A tryptophan near the C-terminus of the target, an 8-oxo-dGTP diphosphatase from Bacteroidota, marked one end of the site covered by a 72-residue helical minibinder. All structures described here were computed, and whether a mutation helped or hurt binding was likewise a prediction that no experiment checked.

The target sequence was: MKTIKVVCGIIRNGDKIFIARRRKEKSLGGFWEFPGGKLEDGEDPKDALERELQEELSMEVVVEDYFMTNIHKYSTFTIELIAYHCNFISAAGSSTDHDKSEWIIPSKLSEFNLAPADISIALKFIEVSWGR

The starting binder was: DKEVQKKIVDFFQKLRSILKKIIKNPKHDQLQLFLPVVIKLKELFKKNPEYATDEHKEMFKSLVKNVPTSVQ

Folding the sequences together gives this model.
């Protein structure tokens, strides 16, 4: 079973965060996710996330602090999903990998069918904001 | 307020019940059910901040920590 390193962004614009639904023809198609992409060998994770968000979504962000890593086993591969906080700057265009996207307040995360690996990121995001 | 305390207990019991199912047989559907209960509990503490105690925060962290990271 192979392991894939993926970076993703919890992208903030004011009090809302960005989530996107994968096109049905893609792996895990139809699931909602925190967008990002594969980390290439030797690549800095923050640079990778900036690159992937620009390539996939035509989105410019400032990548901020590391949030967490979730190691999730799917049936044919393991994902090492590395999440960062991001601040939204701008976007111009449609996604190559997604057919829908939403800016939501975090309490609405449960209304979306999140990919299994992303559910743990959502849970932790809700948990860290709870006591403060 | 006995009503708020009962709701808190019920939500934690529901979270524990879902967690037991996820640990025994981790499936995406069960994992997805955990999130709305977590959100509802957070909203209850937001409305009733005197109940957002360190003990309740630690109970919540412990439950989230035990959620499996793999789904079959």
């Amino acid at each position: 079973m192979k392991t894939i390193k993926v970076v993703c962004g919890i992208i903030r614009n004011g009090d809302k965060i960005f989530i996107a639904r994968r096109r049905k023809e893609k792996s895990l198609g139809g699931f909602w996710e925190f967008p990002g992409g594969k980390l290439e060998d030797g690549e800095d994770p923050k640079d990778a996330l900036e690159r992937e968000l620009q390539e996939e979504l035509s989105m410019e962000v400032v990548v901020e602090d590391y949030f967490m890593t979730n190691i999730h086993k799917y049936s044919t591969f393991t994902i090492e999903l590395i999440a960062y906080h991001c601040n939204f700057i701008s976007a111009a265009g449609s996604s190559t990998d997604h057919d829908k996207s939403e800016w939501i307040i975090p309490s609405k995360l449960s209304e979306f069918n999140l990919a299994p690996a992303d559910i743990s990121i959502a849970l932790k995001f809700i948990e860290v904001s709870w006591g403060r | 307020d006995k009503e708020v305390q009962k709701k808190i207990v019920d939500f934690f019991q529901k979270l524990r019940s879902i967690l037991k199912k996820i640990i025994k047989n981790p499936k995406h559907d069960q994992l997805q059910l955990f999130l709305p209960v977590v959100i509802k509990l957070k909203e209850l503490f937001k409305k009733n901040p005197e109940y957002a105690t360190d003990e309740h925060k630690e109970m919540f962290k412990s439950l989230v920590k035990n959620v499996p990271t793999s789904v079959q």

That tryptophan, W130, lay just beyond a target helix presenting the nonpolar side chains of I119, L123 and I126. The binder's second helix ran along this surface, from H28 at one end to K42 and F45 beside the tryptophan. Its third helix met target W130, E127 and L123, then reached the strand around target H72. Each step mutated the best design so far, called the parent, and was judged against it.

The first step was H56V, in the binder's third helix, and its predicted effect was strongly negative. The histidine had only grazed target W130, yet with valine the binder could not be placed reliably. So light a contact did not explain the loss, although the branched valine may have disturbed the helix.

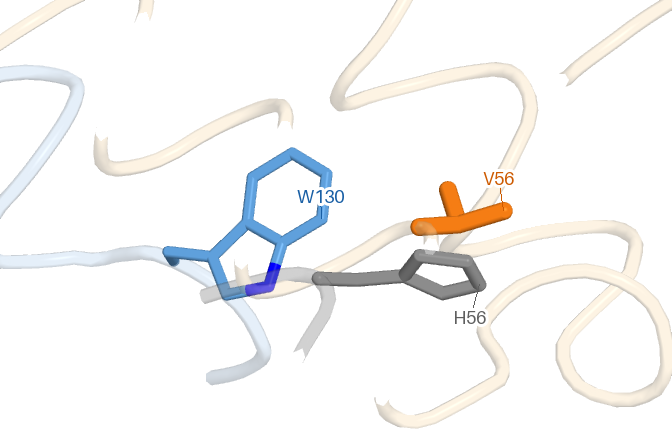
H56V is shown beside target W130, with the old side chain in gray, the new one in orange and the target in blue. Dashes in these pictures mark polar contacts in a single prediction; a bond that most other predictions lack is treated as absent in the text.

L35Q, in the second helix, also had a large negative predicted effect. The leucine had nestled among target L109, S110, A122 and L123, and the variant gave no dependable model of the complex. Glutamine probably brought an amide into a mostly nonpolar hollow, where it would shed water without finding good hydrogen-bond partners.

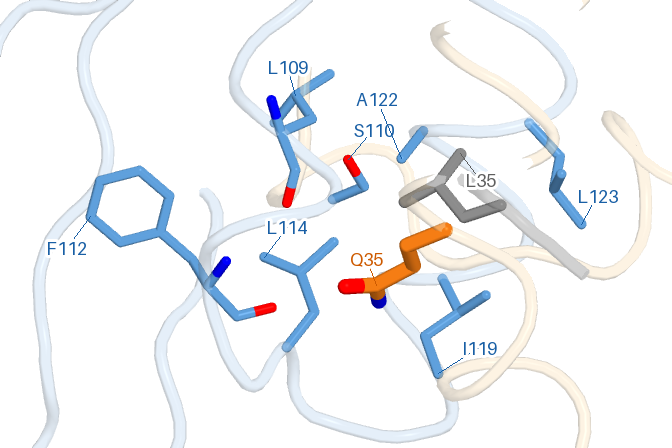
The L35Q variant is overlaid on the parent's pose, among target L109, S110, F112, L114, I119, A122 and L123.

For F34A/K42Q, the predicted effect was negative. Binder F34 had rested on target L123, while K42 had lain against target I126, S129 and W130 and hydrogen-bonded to the serine. The variant's placement was uncertain. Losing either the aromatic ring or the long, charged lysine could have been responsible, and this step did not separate them.

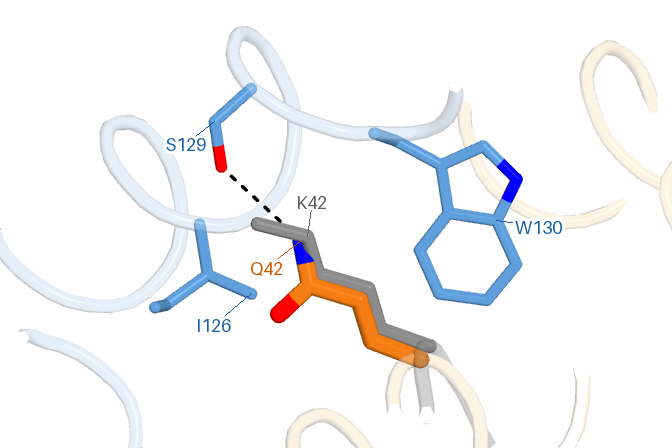
K42Q is shown with target I126, S129 and W130.

I39A came next, with a sharply negative predicted effect. From the second helix, the isoleucine had spanned target S107, S110 and I126. No trustworthy bound arrangement emerged with alanine, whose lone methyl group was presumably too short to fill that space.

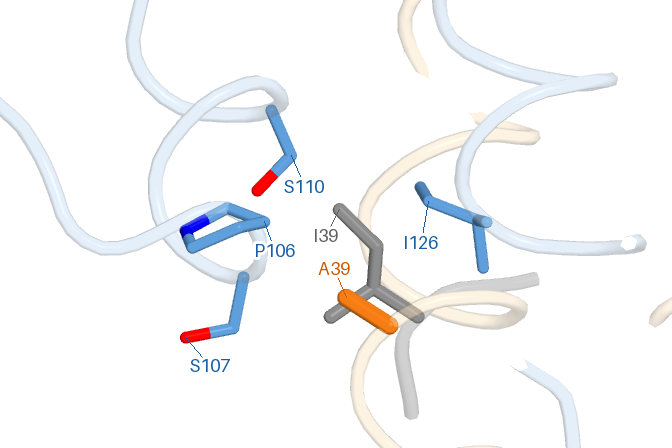
I39A is shown among target P106, S107, S110 and I126.

The predicted effect of L35E was strongly negative. Leucine's fit against target L109, S110, A122 and L123 gave way to an unresolved complex. Burying a carboxylate generally costs even more than burying an amide, so glutamate and glutamine together suggested that this hollow needed a nonpolar occupant.

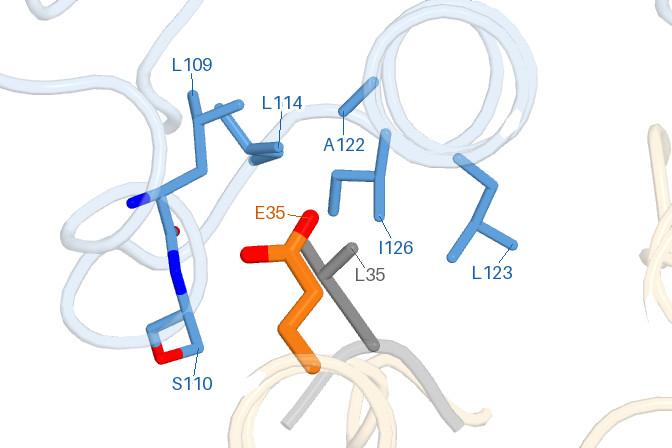
L35E is shown with target L109, S110, L114, A122, L123 and I126.

S70T, at the end of the third helix, was predicted to be essentially neutral. Serine and threonine both leaned on target K73. The mutation kept the hydroxyl and added a methyl group that found no new partner, and it was not carried forward.

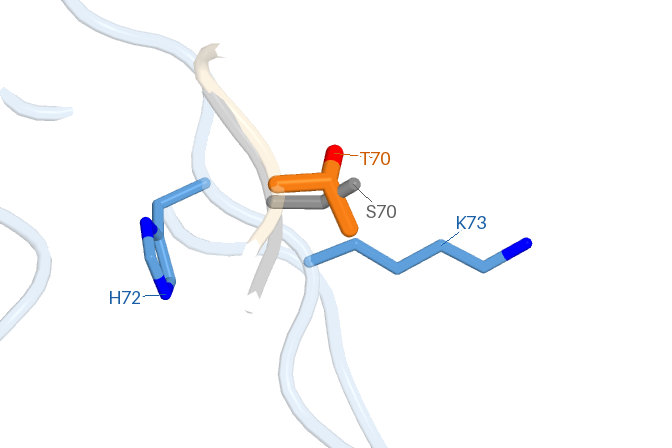
S70T is shown next to target H72 and K73.

With F60E, in the same helix, the predicted effect was negative. The phenyl ring had lain against target E127 and W130, and the variant could not be positioned with confidence. Glutamate likely gave up nonpolar contact with the tryptophan while bringing a negative charge close to the target's own glutamate.

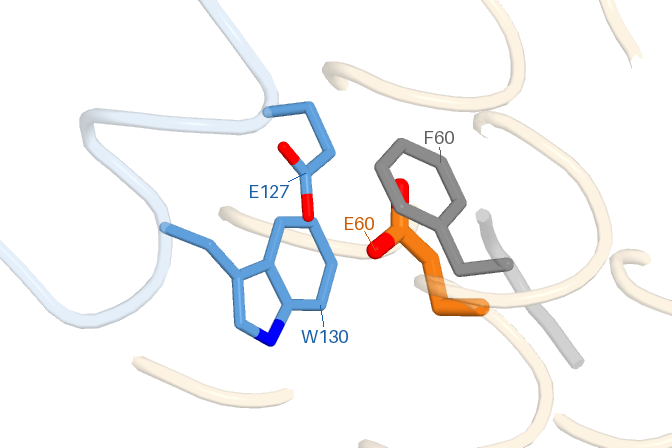
F60E is shown with target E127 and W130.

L41Y, in the second helix, produced a large negative predicted effect. The leucine had made no lasting contact with the target, so lost contacts could not explain why the modelled complex became unreliable. One possibility was that the bulkier tyrosine upset the packing among the binder's own helices.

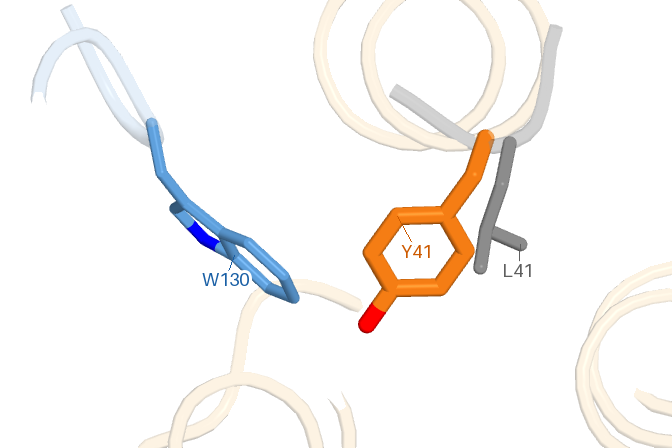
L41Y is shown relative to target W130.

The following step combined L31M/V64A, and the predicted effect was strongly negative. Binder L31 in the second helix had touched target I119, and V64 in the third had touched target L123. The new contacts were too uncertain to read. A more flexible methionine, a smaller alanine or both may have loosened the fit along the target helix.

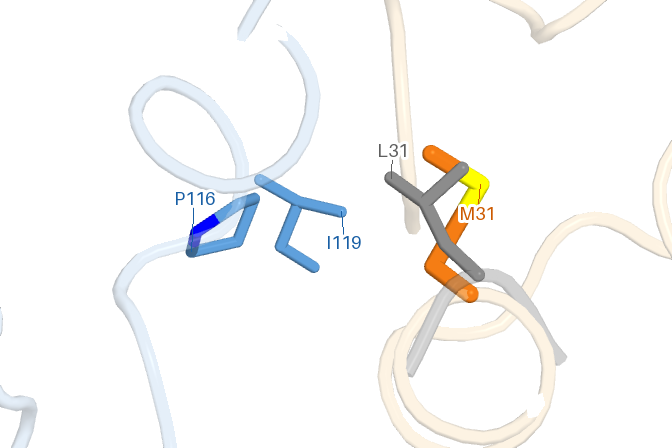
L31M is shown beside target P116 and I119.

I39N had a strongly negative predicted effect. As with alanine, no credible arrangement replaced the isoleucine's contacts with target S107, S110 and I126. Asparagine is closer in size and could in principle hydrogen-bond to serines, so the two results suggested that nonpolar bulk was what counted here.

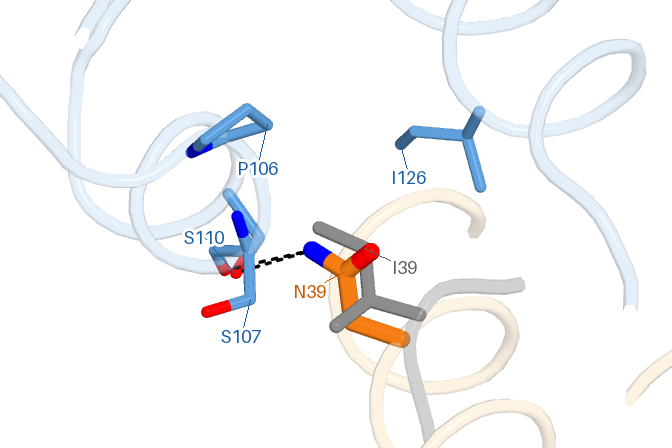
I39N is shown among target P106, S107, S110 and I126.

F60V left predicted binding about unchanged. Valine kept the contact with target W130 but no longer reached E127, and binder V38 lost touch with target I126. Set beside F60E, this implied that a nonpolar side chain could serve at position 60 without being aromatic. The starting design remained the parent.

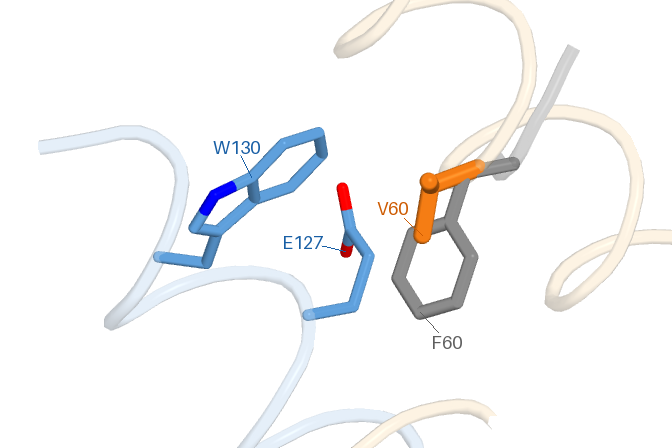
F60V is shown with target E127 and W130.

For L35F/V38A, the predicted effect was negative. Binder L35 had filled the hollow by target L109 and A122, while V38, a helical turn away, had covered target L123 and I126. Enlarging one and shrinking the other left no well-defined complex. The ring may have fitted poorly, or the alanine may have left a gap; keeping both positions nonpolar was evidently not enough.

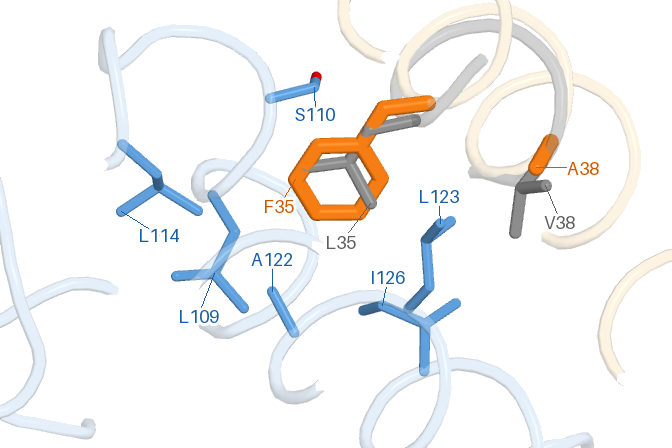
L35F/V38A is shown with target L109, S110, L114, A122, L123 and I126.

Q32M, in the second helix, had a positive predicted effect. Glutamine had hydrogen-bonded to the backbone of target F112, whereas methionine settled against target I119. Elsewhere, binder T69 lost its hydrogen bond to the backbone of target I71. The added nonpolar contact apparently outweighed these losses, perhaps because hydrogen bonds at an interface's rim compete with water. This variant became the parent.

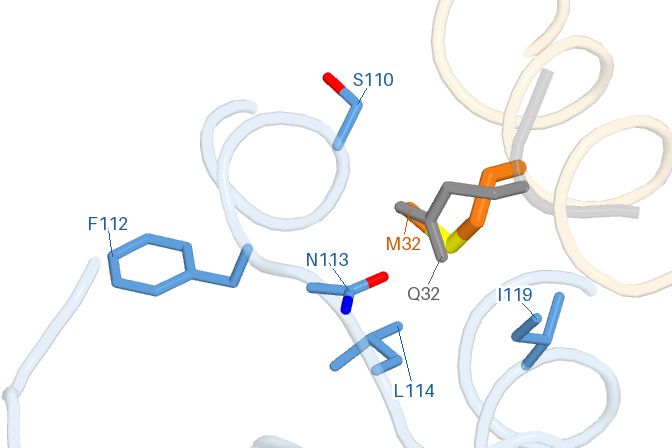
Q32M is shown with target S110, F112, N113, L114 and I119.

On that background, the predicted effect of P68I/Q72N was strongly positive. Proline, late in the third helix, had only brushed target S120, but isoleucine packed against both S120 and K124. At the binder's tip, Q72 had lacked a steady partner, and N72 made faint contact with target N70, I71 and K73. The backbone hydrogen bond from binder T69 to target H72 disappeared. Better packing and the removal of a proline from a helix offered a plausible explanation, though neither mutation was tested alone. Both were carried forward with M32.

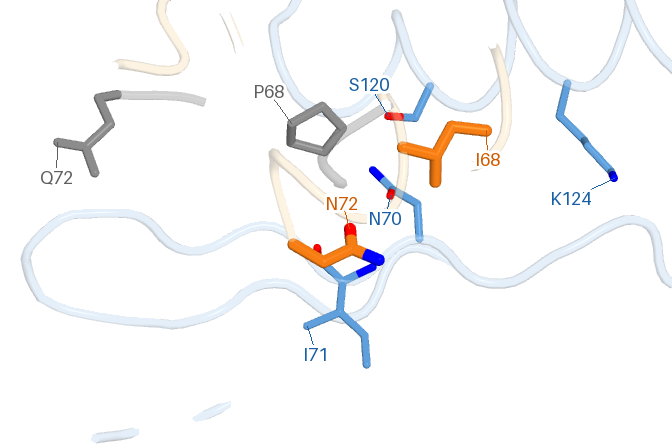
P68I/Q72N is shown with target N70, I71, S120 and K124.

K65D reversed a charge on the third helix, and its predicted effect was positive. The lysine had no consistent target contact, whereas aspartate formed a salt bridge with target K124. Binder K42 also gained hydrogen bonds to the backbone of target I126, E127 and S129. The aspartate sat near the like charge of target E127, but the gains seemed to exceed that repulsion. D65 joined the parent.

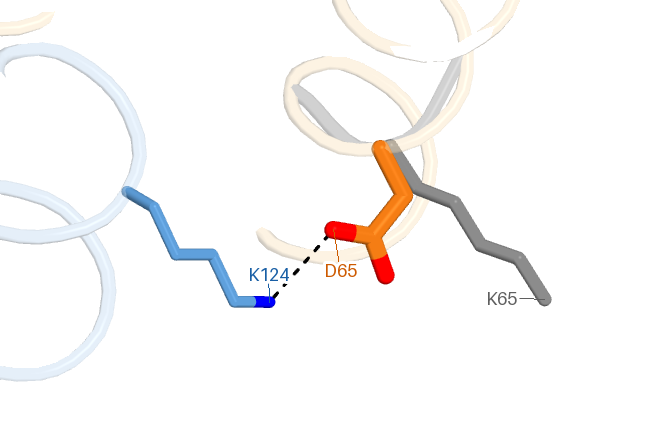
K65D is shown beside target K124.

L31E/D65A had a large negative predicted effect. Glutamate kept the leucine's contact with target I119, reached L123 and hydrogen-bonded to S120, while alanine gave up the salt bridge to target K124. Binder K42 gained a hydrogen bond to target S129, but lost those to the backbone of I126 and E127, along with its packing against W130. A charge beside nonpolar residues, the missing salt bridge or both could have outweighed the new contacts. The parent was kept.

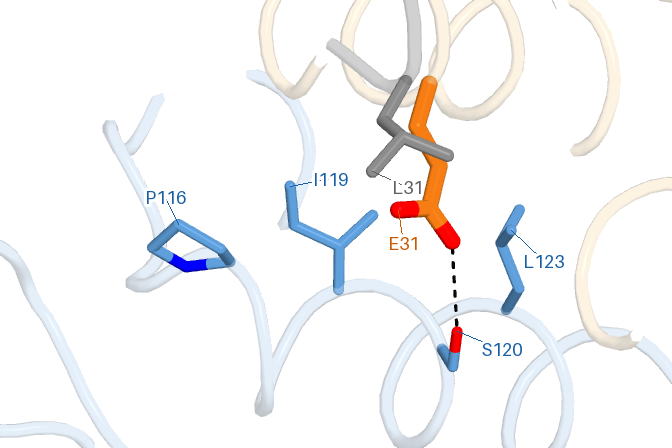
L31E is shown with target P116, I119, S120 and L123.

The best design overall carried Q32M/K65D/P68I/Q72N. Relative to the start, the combined predicted effect was strongly positive, and the interface was modelled with confidence.

Its sequence was: DKEVQKKIVDFFQKLRSILKKIIKNPKHDQLMLFLPVVIKLKELFKKNPEYATDEHKEMFKSLVDNVITSVN

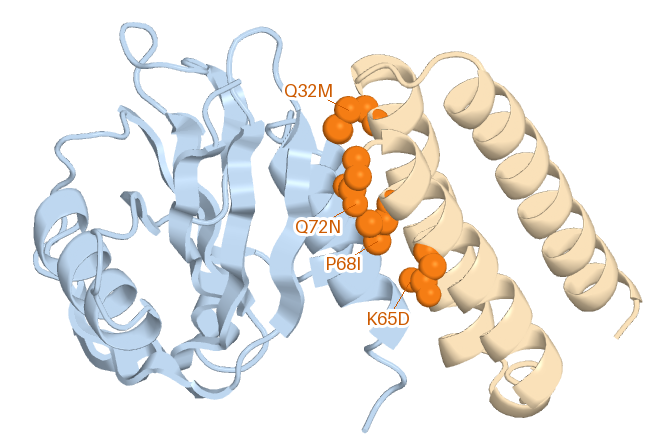
The whole final complex is shown with the target in pale blue, the binder in pale orange and the side chains that differ from the start as orange spheres.

Against this target, the predictions favored a binder that covered target I119, L123 and I126 with well-fitted nonpolar side chains. Binder L35 and I39 had the clearest support, and methionine did better than glutamine at position 32. Binder L31, F34, V38 and V64 completed that surface, although they were changed only in pairs of mutations. Beside target W130, position 60 accepted either phenylalanine or valine.

Around this core, the predictions favored an aspartate at binder position 65 facing target K124. The preferred design also had isoleucine at 68 against target S120 and K124, introduced together with N72, and a lysine at 42 reaching the backbone at the end of the target helix. The predictions argued against polar side chains at 35, small or polar ones at 39, and a negative charge at 60 and possibly at 31. They also disfavored tyrosine at 41 and valine at 56, positions that mattered despite making little or no contact with the target.